Scientist: The target is phage antitermination protein Q, from Pseudomonadota.

Target sequence: MRLITARQAWHDSQYESRGSITAATMDHAKIETKRAAAKRKTIEAVFAAVGDEEESRVKVVAQRMEVQETRRSARDNSSSRCAHMMTMGRIQHAIASLNKPLQHFGHYLYSPLANARDQDVARTLVWFGWEKPAGLTKVKESRAYCLVLPALISYQGFVTGGRDEWTPGRIAEFVADWYGEKISVSQWARDWAPIWESLQRTIGEMDRKALEPVERIMDEEHWAA

Starting minibinder sequence: SKKEKALIYLRILVSLAENFGDDFDDLFEMFKFVLKNFFKEFGLEKEGPFEEYFEEIREKVKDLEDYEEFASESLSYIAEFIVKNVENND

In silico complex, binder last:
Amino acid sequence: MRLITARQAWHDSQYESRGSITAATMDHAKIETKRAAAKRKTIEAVFAAVGDEEESRVKVVAQRMEVQETRRSARDNSSSRCAHMMTMGRIQHAIASLNKPLQHFGHYLYSPLANARDQDVARTLVWFGWEKPAGLTKVKESRAYCLVLPALISYQGFVTGGRDEWTPGRIAEFVADWYGEKISVSQWARDWAPIWESLQRTIGEMDRKALEPVERIMDEEHWAA
Amino acid sequence: SKKEKALIYLRILVSLAENFGDDFDDLFEMFKFVLKNFFKEFGLEKEGPFEEYFEEIREKVKDLEDYEEFASESLSYIAEFIVKNVENND
């Protein structure tokens, strides 16, 4: 499938991408003293005005490191050959033709250099691109937000590493650990599965949009017919 | 409630500010994206007012060379707007 080939091409093009050392350093290490203090002051002022203390912070999941070399599985075999036959410059140009948020989304899924910025943008895009069901209660809406990151991690592992989709138990454990919220596993099929599946469809649609320019290059280079 | 919805927006904005360490324009584009969605969800979408309001924020922070100051000031302007438009915060 060309999407599989495009995914590998995206990944491989980033091995030759040379982000500035300064940019990579700043992504990895927050300047903790002055910048953290200023951000905390702004955060405190905002939450005092709204009246509630923000308990949960998004945490970076280390699973992004597994993207770098595991793509040589049988599933990725033809994709690897296509990427090696194509100019990385044309693939990088195709990626650059996307709007910046979609570039971050694709980098989260496929770049070996994916970082917390990419993940955060991807989560934000999925949340606002998701068509919320009518009549969604405020409790379900709040917990649905907590499902966006697990849905992204599950999707990323499935499409890049051939891993199984997360089970309801694993999802509930993640949401409890990272957000302090409870998701009922016993009521999953009734209460949460439709939301989860809708989020996964939203991610899949964004995935197709992100891959489209790269797939076009792969079609031109890979299939002489 | 409007307050709970606003909290999600504020959480997103704070997280973005925390995770963007060096790209002023990229961070600002994400702030614009989030705020535009706030306009749509809260029924504030008037084609002219959003763009004009956001350009005012851009002008106020355009000359800031320190990333931390840029992120903090931009976030403060946007957060004040969000808070003002939530009935529970008057």

Colleague: All structures and outcomes here are computed rather than measured, with each change judged by how a model scores the interface.

Scientist: The first trial is E87K, in the binder's fourth helix, where the glutamate makes no steady contact with the target. What does reversing its charge do?

Colleague: The change is predicted to be beneficial, and this design becomes the current lead. The lysine only grazes the target's G51 and D52, but the whole pose shifts. Binder residues K3, L7 and L10 gain contact with the target's F47, E44 and I43, respectively. Meanwhile, binder A17 loses its backbone hydrogen bond to target K39, and binder E68 stops packing against target R35. A positive charge may suit the acidic stretch around D52, though the gain could owe more to the new seating than to the lysine's own contacts.

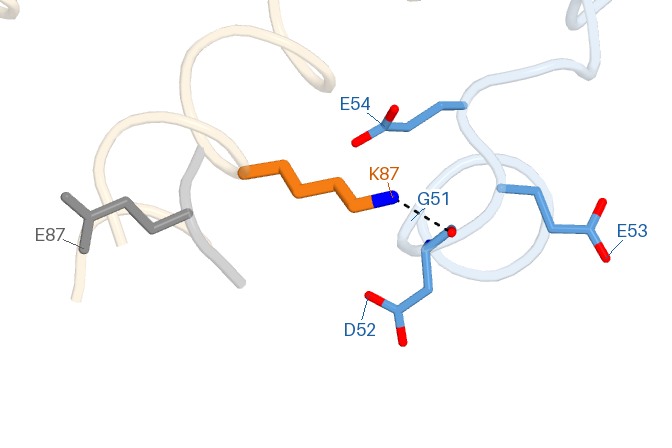
E87K near target G51, D52, E53 and E54, with the old binder laid onto the new pose, the old side chain in gray, the new one in orange and target residues in blue. Each close-up shows one of several predicted models, with close polar atoms joined by dashes; only those that persist from model to model count as bonds in the text.

Scientist: With K87 in place, the next trial is R11D in the first helix. The arginine lies against the target's I43 and R40, close to the positive charge of R40. How does aspartate compare?

Colleague: It is superior by the score, so the current lead now carries both E87K and R11D. The aspartate forms a salt bridge with target R123, hydrogen bonds to target Y145, and rests against that tyrosine and I43. Binder V14 loses its contact with I43. The likely explanation is electrostatic: this part of the target is basic, and the change replaces a repulsion with an attraction.

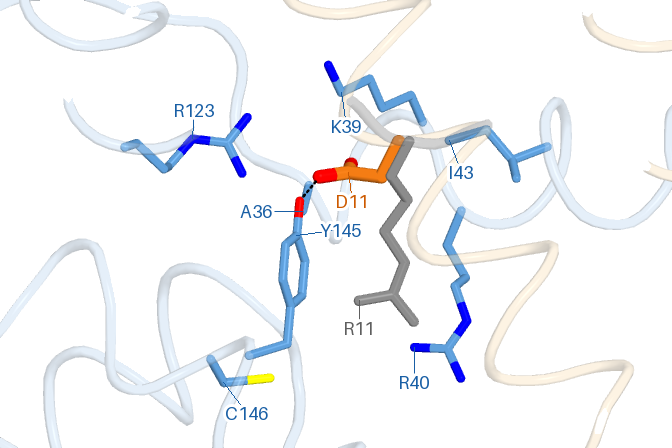
R11D among target K39, R40, I43, R123 and Y145.

Scientist: What about K2N, at the start of the first helix? That lysine has no lasting contact with the target.

Colleague: The prediction is neutral, and the current lead stays. The asparagine just brushes target K138. Elsewhere, binder I12 gains contact with target W127, while binder E18 loses its salt bridge to target K39. Position 2 seems too peripheral for this swap between polar side chains to matter.

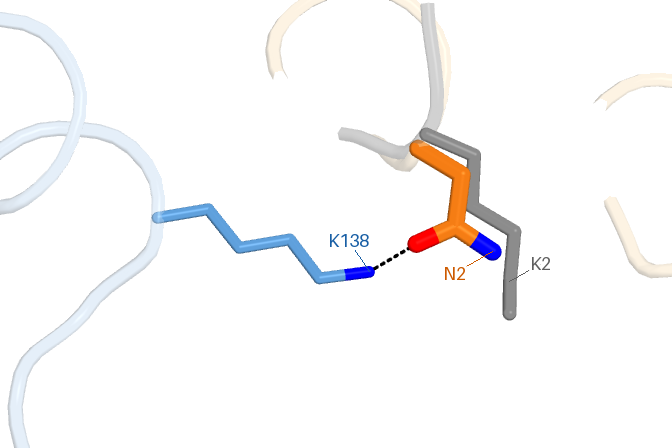
K2N beside target K138.

Scientist: In the binder's second helix, F33 sits against the target's T124, L125 and F128. How does F33Y fare?

Colleague: By the model, it is about as likely to bind as the current lead, so F33 is kept. Tyrosine touches the same target residues, and binder I12 again picks up target W127. The ring presumably does the same job in both, while the added hydroxyl finds no hydrogen bond partner on the target.

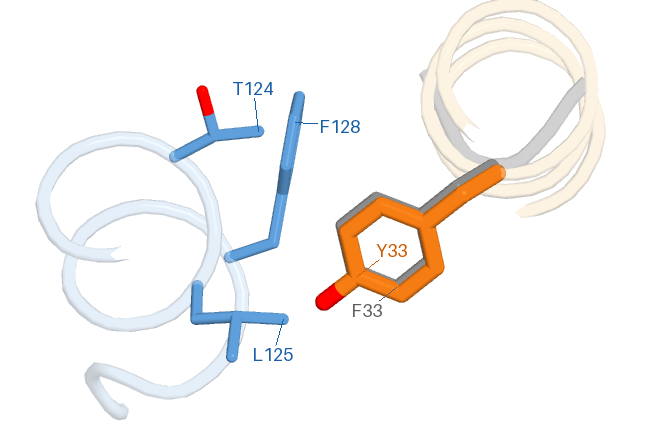
F33Y with target T124, L125 and F128.

Scientist: Next is L7I in the first helix. The leucine nestles against I43, E44 and F47 of the target.

Colleague: The score hardly distinguishes the two, and the change is not carried forward. Isoleucine keeps I43 and F47 but lets go of E44. Binder L10 gains target F47 and binder D11 gains target K39, while the salt bridge from binder E18 to K39 disappears. The patch appears to accommodate a differently branched side chain, with neighbors adjusting around it.

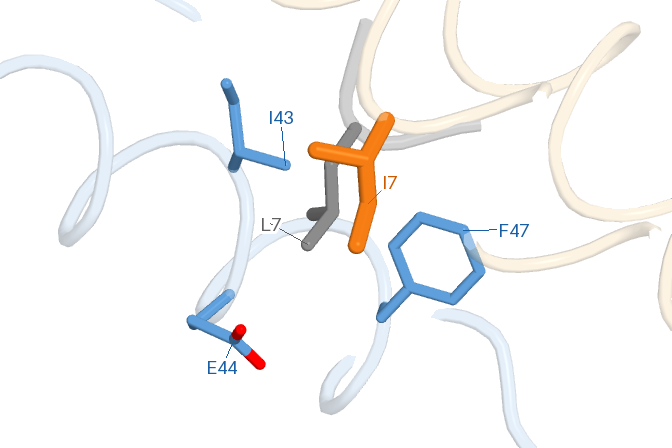
L7I with target I43, E44 and F47.

Scientist: Binder N37, in the second helix, leans on the target's F128. What happens with N37H?

Colleague: That is predicted to be neutral, leaving the current lead as it is. Histidine leans on F128 too, and binder E18 again loses its salt bridge to target K39. Both an amide and an imidazole offer a flat polar group that can lie against an aromatic ring, which may be why they are interchangeable here.

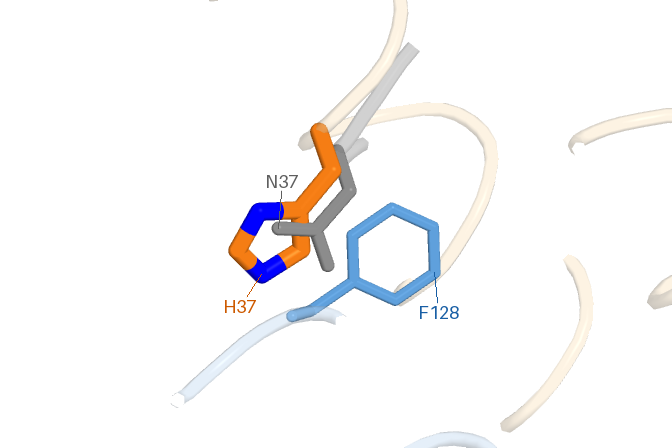
N37H beside target F128.

Scientist: Now S76N, in the fourth helix. The serine hydrogen bonds to the backbone of V60, in a target loop.

Colleague: It comes out level with the current lead and is not adopted. Asparagine bonds to the backbone of target V58 instead, and touches R57 and V58. Binder A17 gains contact with target V60 as binder L75 loses it. New hydrogen bonds also join binder E68 to the backbone of target A62, and the backbones of binder E18 and target Q63. The loop seems to accept another arrangement of contacts without any net predicted gain.

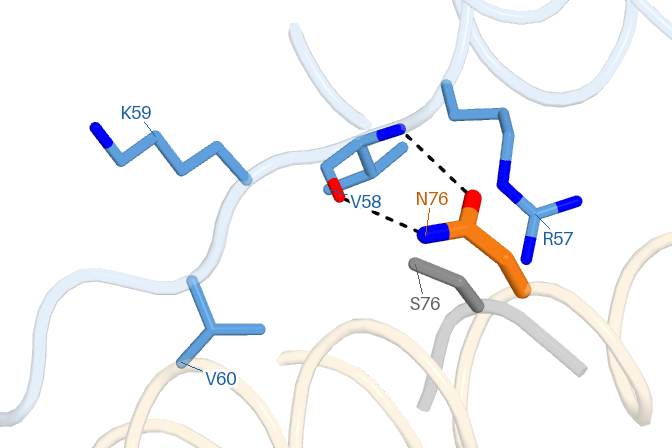
S76N along target R57, V58, K59 and V60.

Scientist: One helical turn away, binder S72 hydrogen bonds to the backbone of target A62. What does S72N give?

Colleague: Neither a superior nor an inferior design, so the serine stays. Asparagine preserves the bond to A62 and adds contact with target V61. Both side chains are small and can donate a hydrogen bond, which is probably enough for this stretch of exposed backbone.

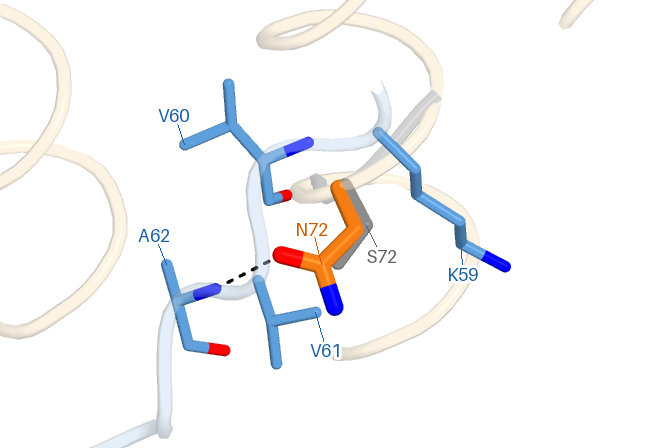
S72N along target K59, V60, V61 and A62.

Scientist: The next trial returns to the second helix with F33L, replacing the ring that contacts target T124, L125 and F128.

Colleague: The model finds binding about equally likely, and the current lead is unchanged. Leucine holds on to F128 and reaches target P101, giving up T124 and L125. Binder D26 gains contact with target H104, and the backbone of binder G21 hydrogen bonds to target R64. Since phenylalanine, tyrosine and leucine fare alike, a sizeable, largely hydrophobic side chain seems sufficient, aromatic or not.

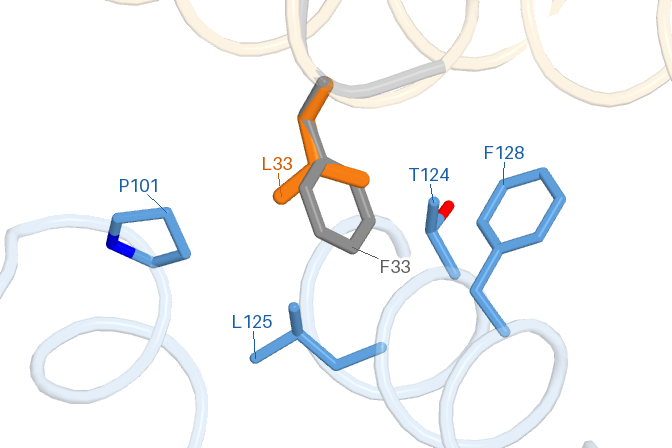
F33L with target P101, T124, L125 and F128.

Scientist: What about A71W in the fourth helix? The alanine makes only glancing contact with target A62.

Colleague: This change is predicted to be deleterious, and the alanine is retained. Tryptophan makes no steady contact with the target, and binder M30 loses its contact with target T124. The large ring may disturb the binder's own packing or its seating against the loop, but the contacts alone don't establish the cause.

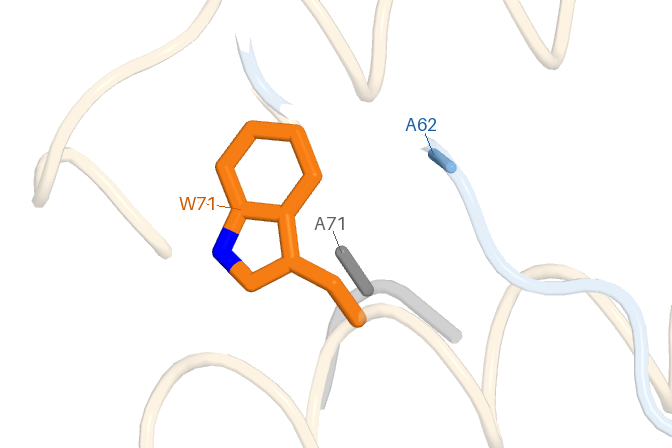
A71W near target A62.

Scientist: Further along that helix, binder L75 rests on target V60. How does L75I compare?

Colleague: The two are on a par by the score, so L75 remains. Isoleucine also rests on V60, and either aliphatic side chain plausibly suits a valine. Binder D11 loses its salt bridge to target R123 with no evident penalty, which cautions against crediting that bridge alone for the predicted benefit of R11D.

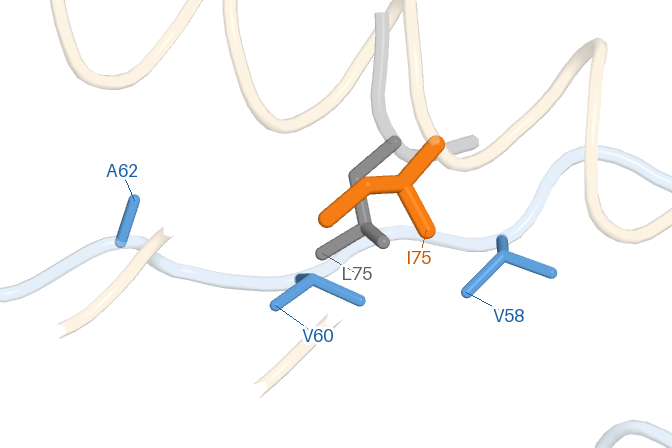
L75I with target V58, V60 and A62.

Scientist: Then comes L7D, putting a charge where the binder's leucine meets target I43, E44 and F47.

Colleague: Its predicted effect is neutral, and it is not taken up. Aspartate only skims I43 and F47. Binder V86 and K87 lose target F47, and binder E18 loses its salt bridge to target K39. In return, binder L10 gains F47 and binder K5 gains target K138. A charge beside hydrophobic residues would usually be costly, so the contacts don't fully explain this. L10 reaches F47 with both isoleucine and aspartate at position 7, and may be compensating.

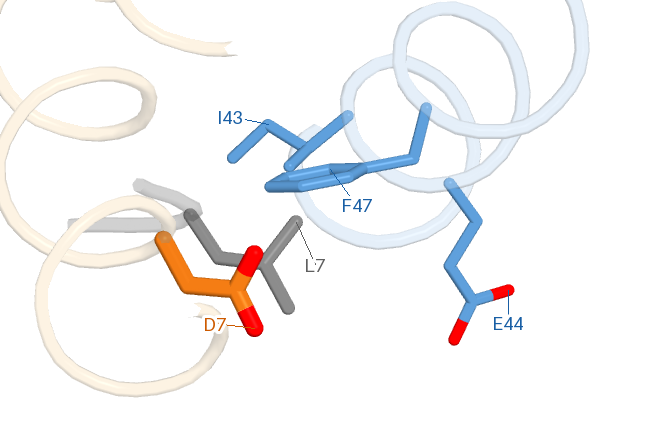
L7D with target I43, E44 and F47.

Scientist: Binder A79, in the fourth helix, lightly touches the target's V46 and V60. What does A79S do?

Colleague: It makes no appreciable difference to the prediction, so the current lead stands. Serine keeps only a faint contact with V46. It is nearly as small as alanine, and its hydroxyl makes no hydrogen bond to the target, so there is probably little to gain or lose.

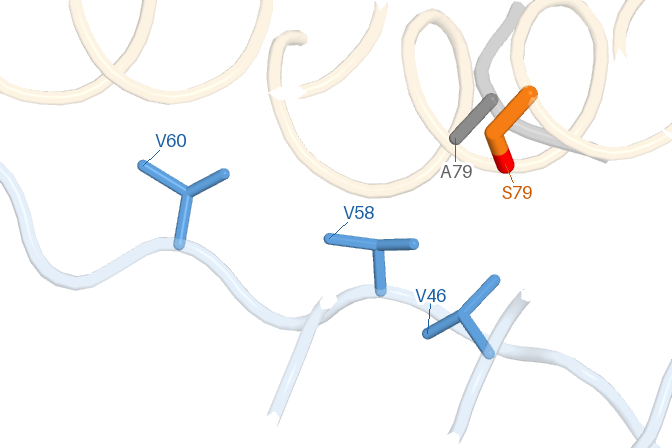
A79S near target V46, V58 and V60.

Scientist: In the loop after the binder's first helix, G21 is just within reach of target R64. The trial is G21S.

Colleague: The design is no more or less likely to bind, by the model, and glycine is kept. Serine settles against R64, and binder D22 forms a salt bridge with that arginine. Binder F33 gains target P101, but both F33 and binder M30 lose target T124, and the bridge from binder E18 to target K39 breaks. The gains and losses may simply offset each other.

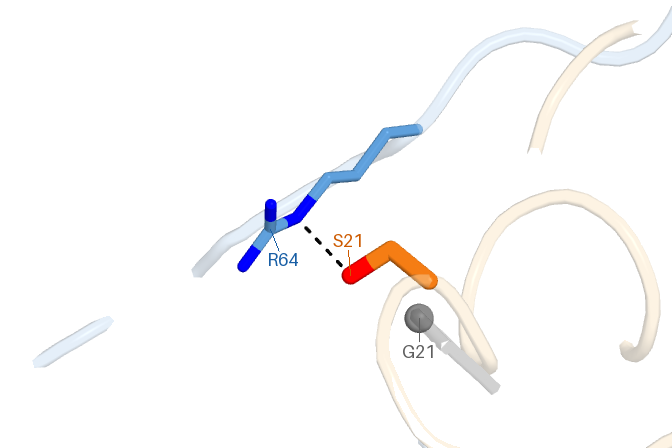
G21S beside target R64.

Scientist: And G21Q, a longer side chain in place of the same glycine at the edge of target R64?

Colleague: That too is predicted to be neutral and is not carried forward. Glutamine lies against target R64 and V67 and hydrogen bonds to the backbone of target M65, while binder E18 loses its bridge to target K39. This position evidently has room for a polar side chain, but with neither serine nor glutamine do the extra contacts improve the prediction.

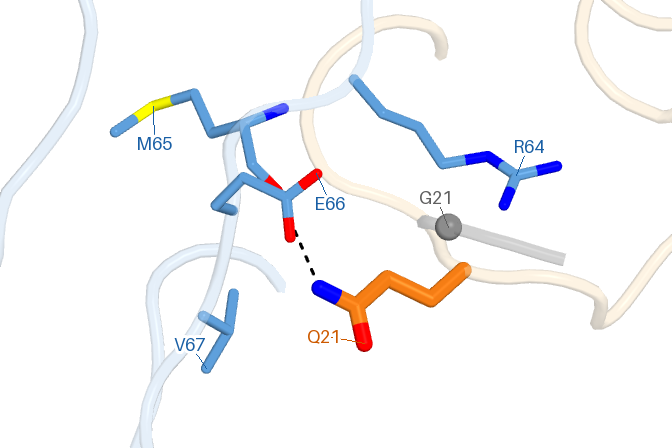
G21Q along target R64, M65, E66 and V67.

Scientist: Which design is best overall?

Colleague: The one with just E87K and R11D. It is far superior to the starting design by the score, and the model is confident in its interface. In this complex, binder K87 lies against target F47 and hydrogen bonds to the backbones of F47 and V50.

Final minibinder sequence: SKKEKALIYLDILVSLAENFGDDFDDLFEMFKFVLKNFFKEFGLEKEGPFEEYFEEIREKVKDLEDYEEFASESLSYIAEFIVKNVKNND

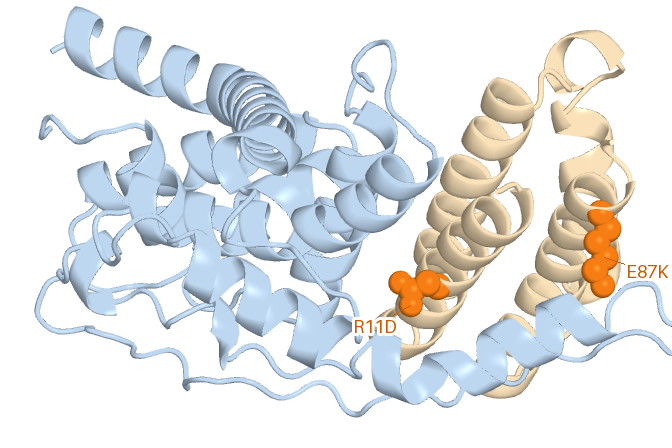
The whole final complex, with the target in pale blue, the binder in pale orange and the side chains changed by E87K and R11D as orange spheres.

Scientist: So what does this target want from a binder?

Colleague: The clearest predicted preferences concern charge: aspartate over arginine at binder position 11, near target R123 and Y145, and lysine over glutamate at position 87, near target F47 and V50.

Hydrophobic side chains carry much of the modelled interface. Binder I8, Y9, I12, F20, M30, F33 and V34 cover the target surface that includes V121, T124, W127, F128 and Y145. Binder L7, L10, V83 and V86 cover the target's I43 and F47 patch. Among the polar contacts, binder S15 and N19 hydrogen bond to target D120, and binder D23 pairs with target R117. Most of these positions are not varied, so their importance is inferred from the structure.

Along the target loop from V58 to A62, the predictions are compatible with small hydrogen bond donors at binder positions 72 and 76 and an aliphatic residue at 75. Position 33 accepts a large aromatic or aliphatic side chain, while positions 2, 7, 21, 37 and 79 tolerate the changes tried without predicted gain. The predictions favor avoiding a positive charge at 11, a negative charge at 87 and the bulk of tryptophan at 71.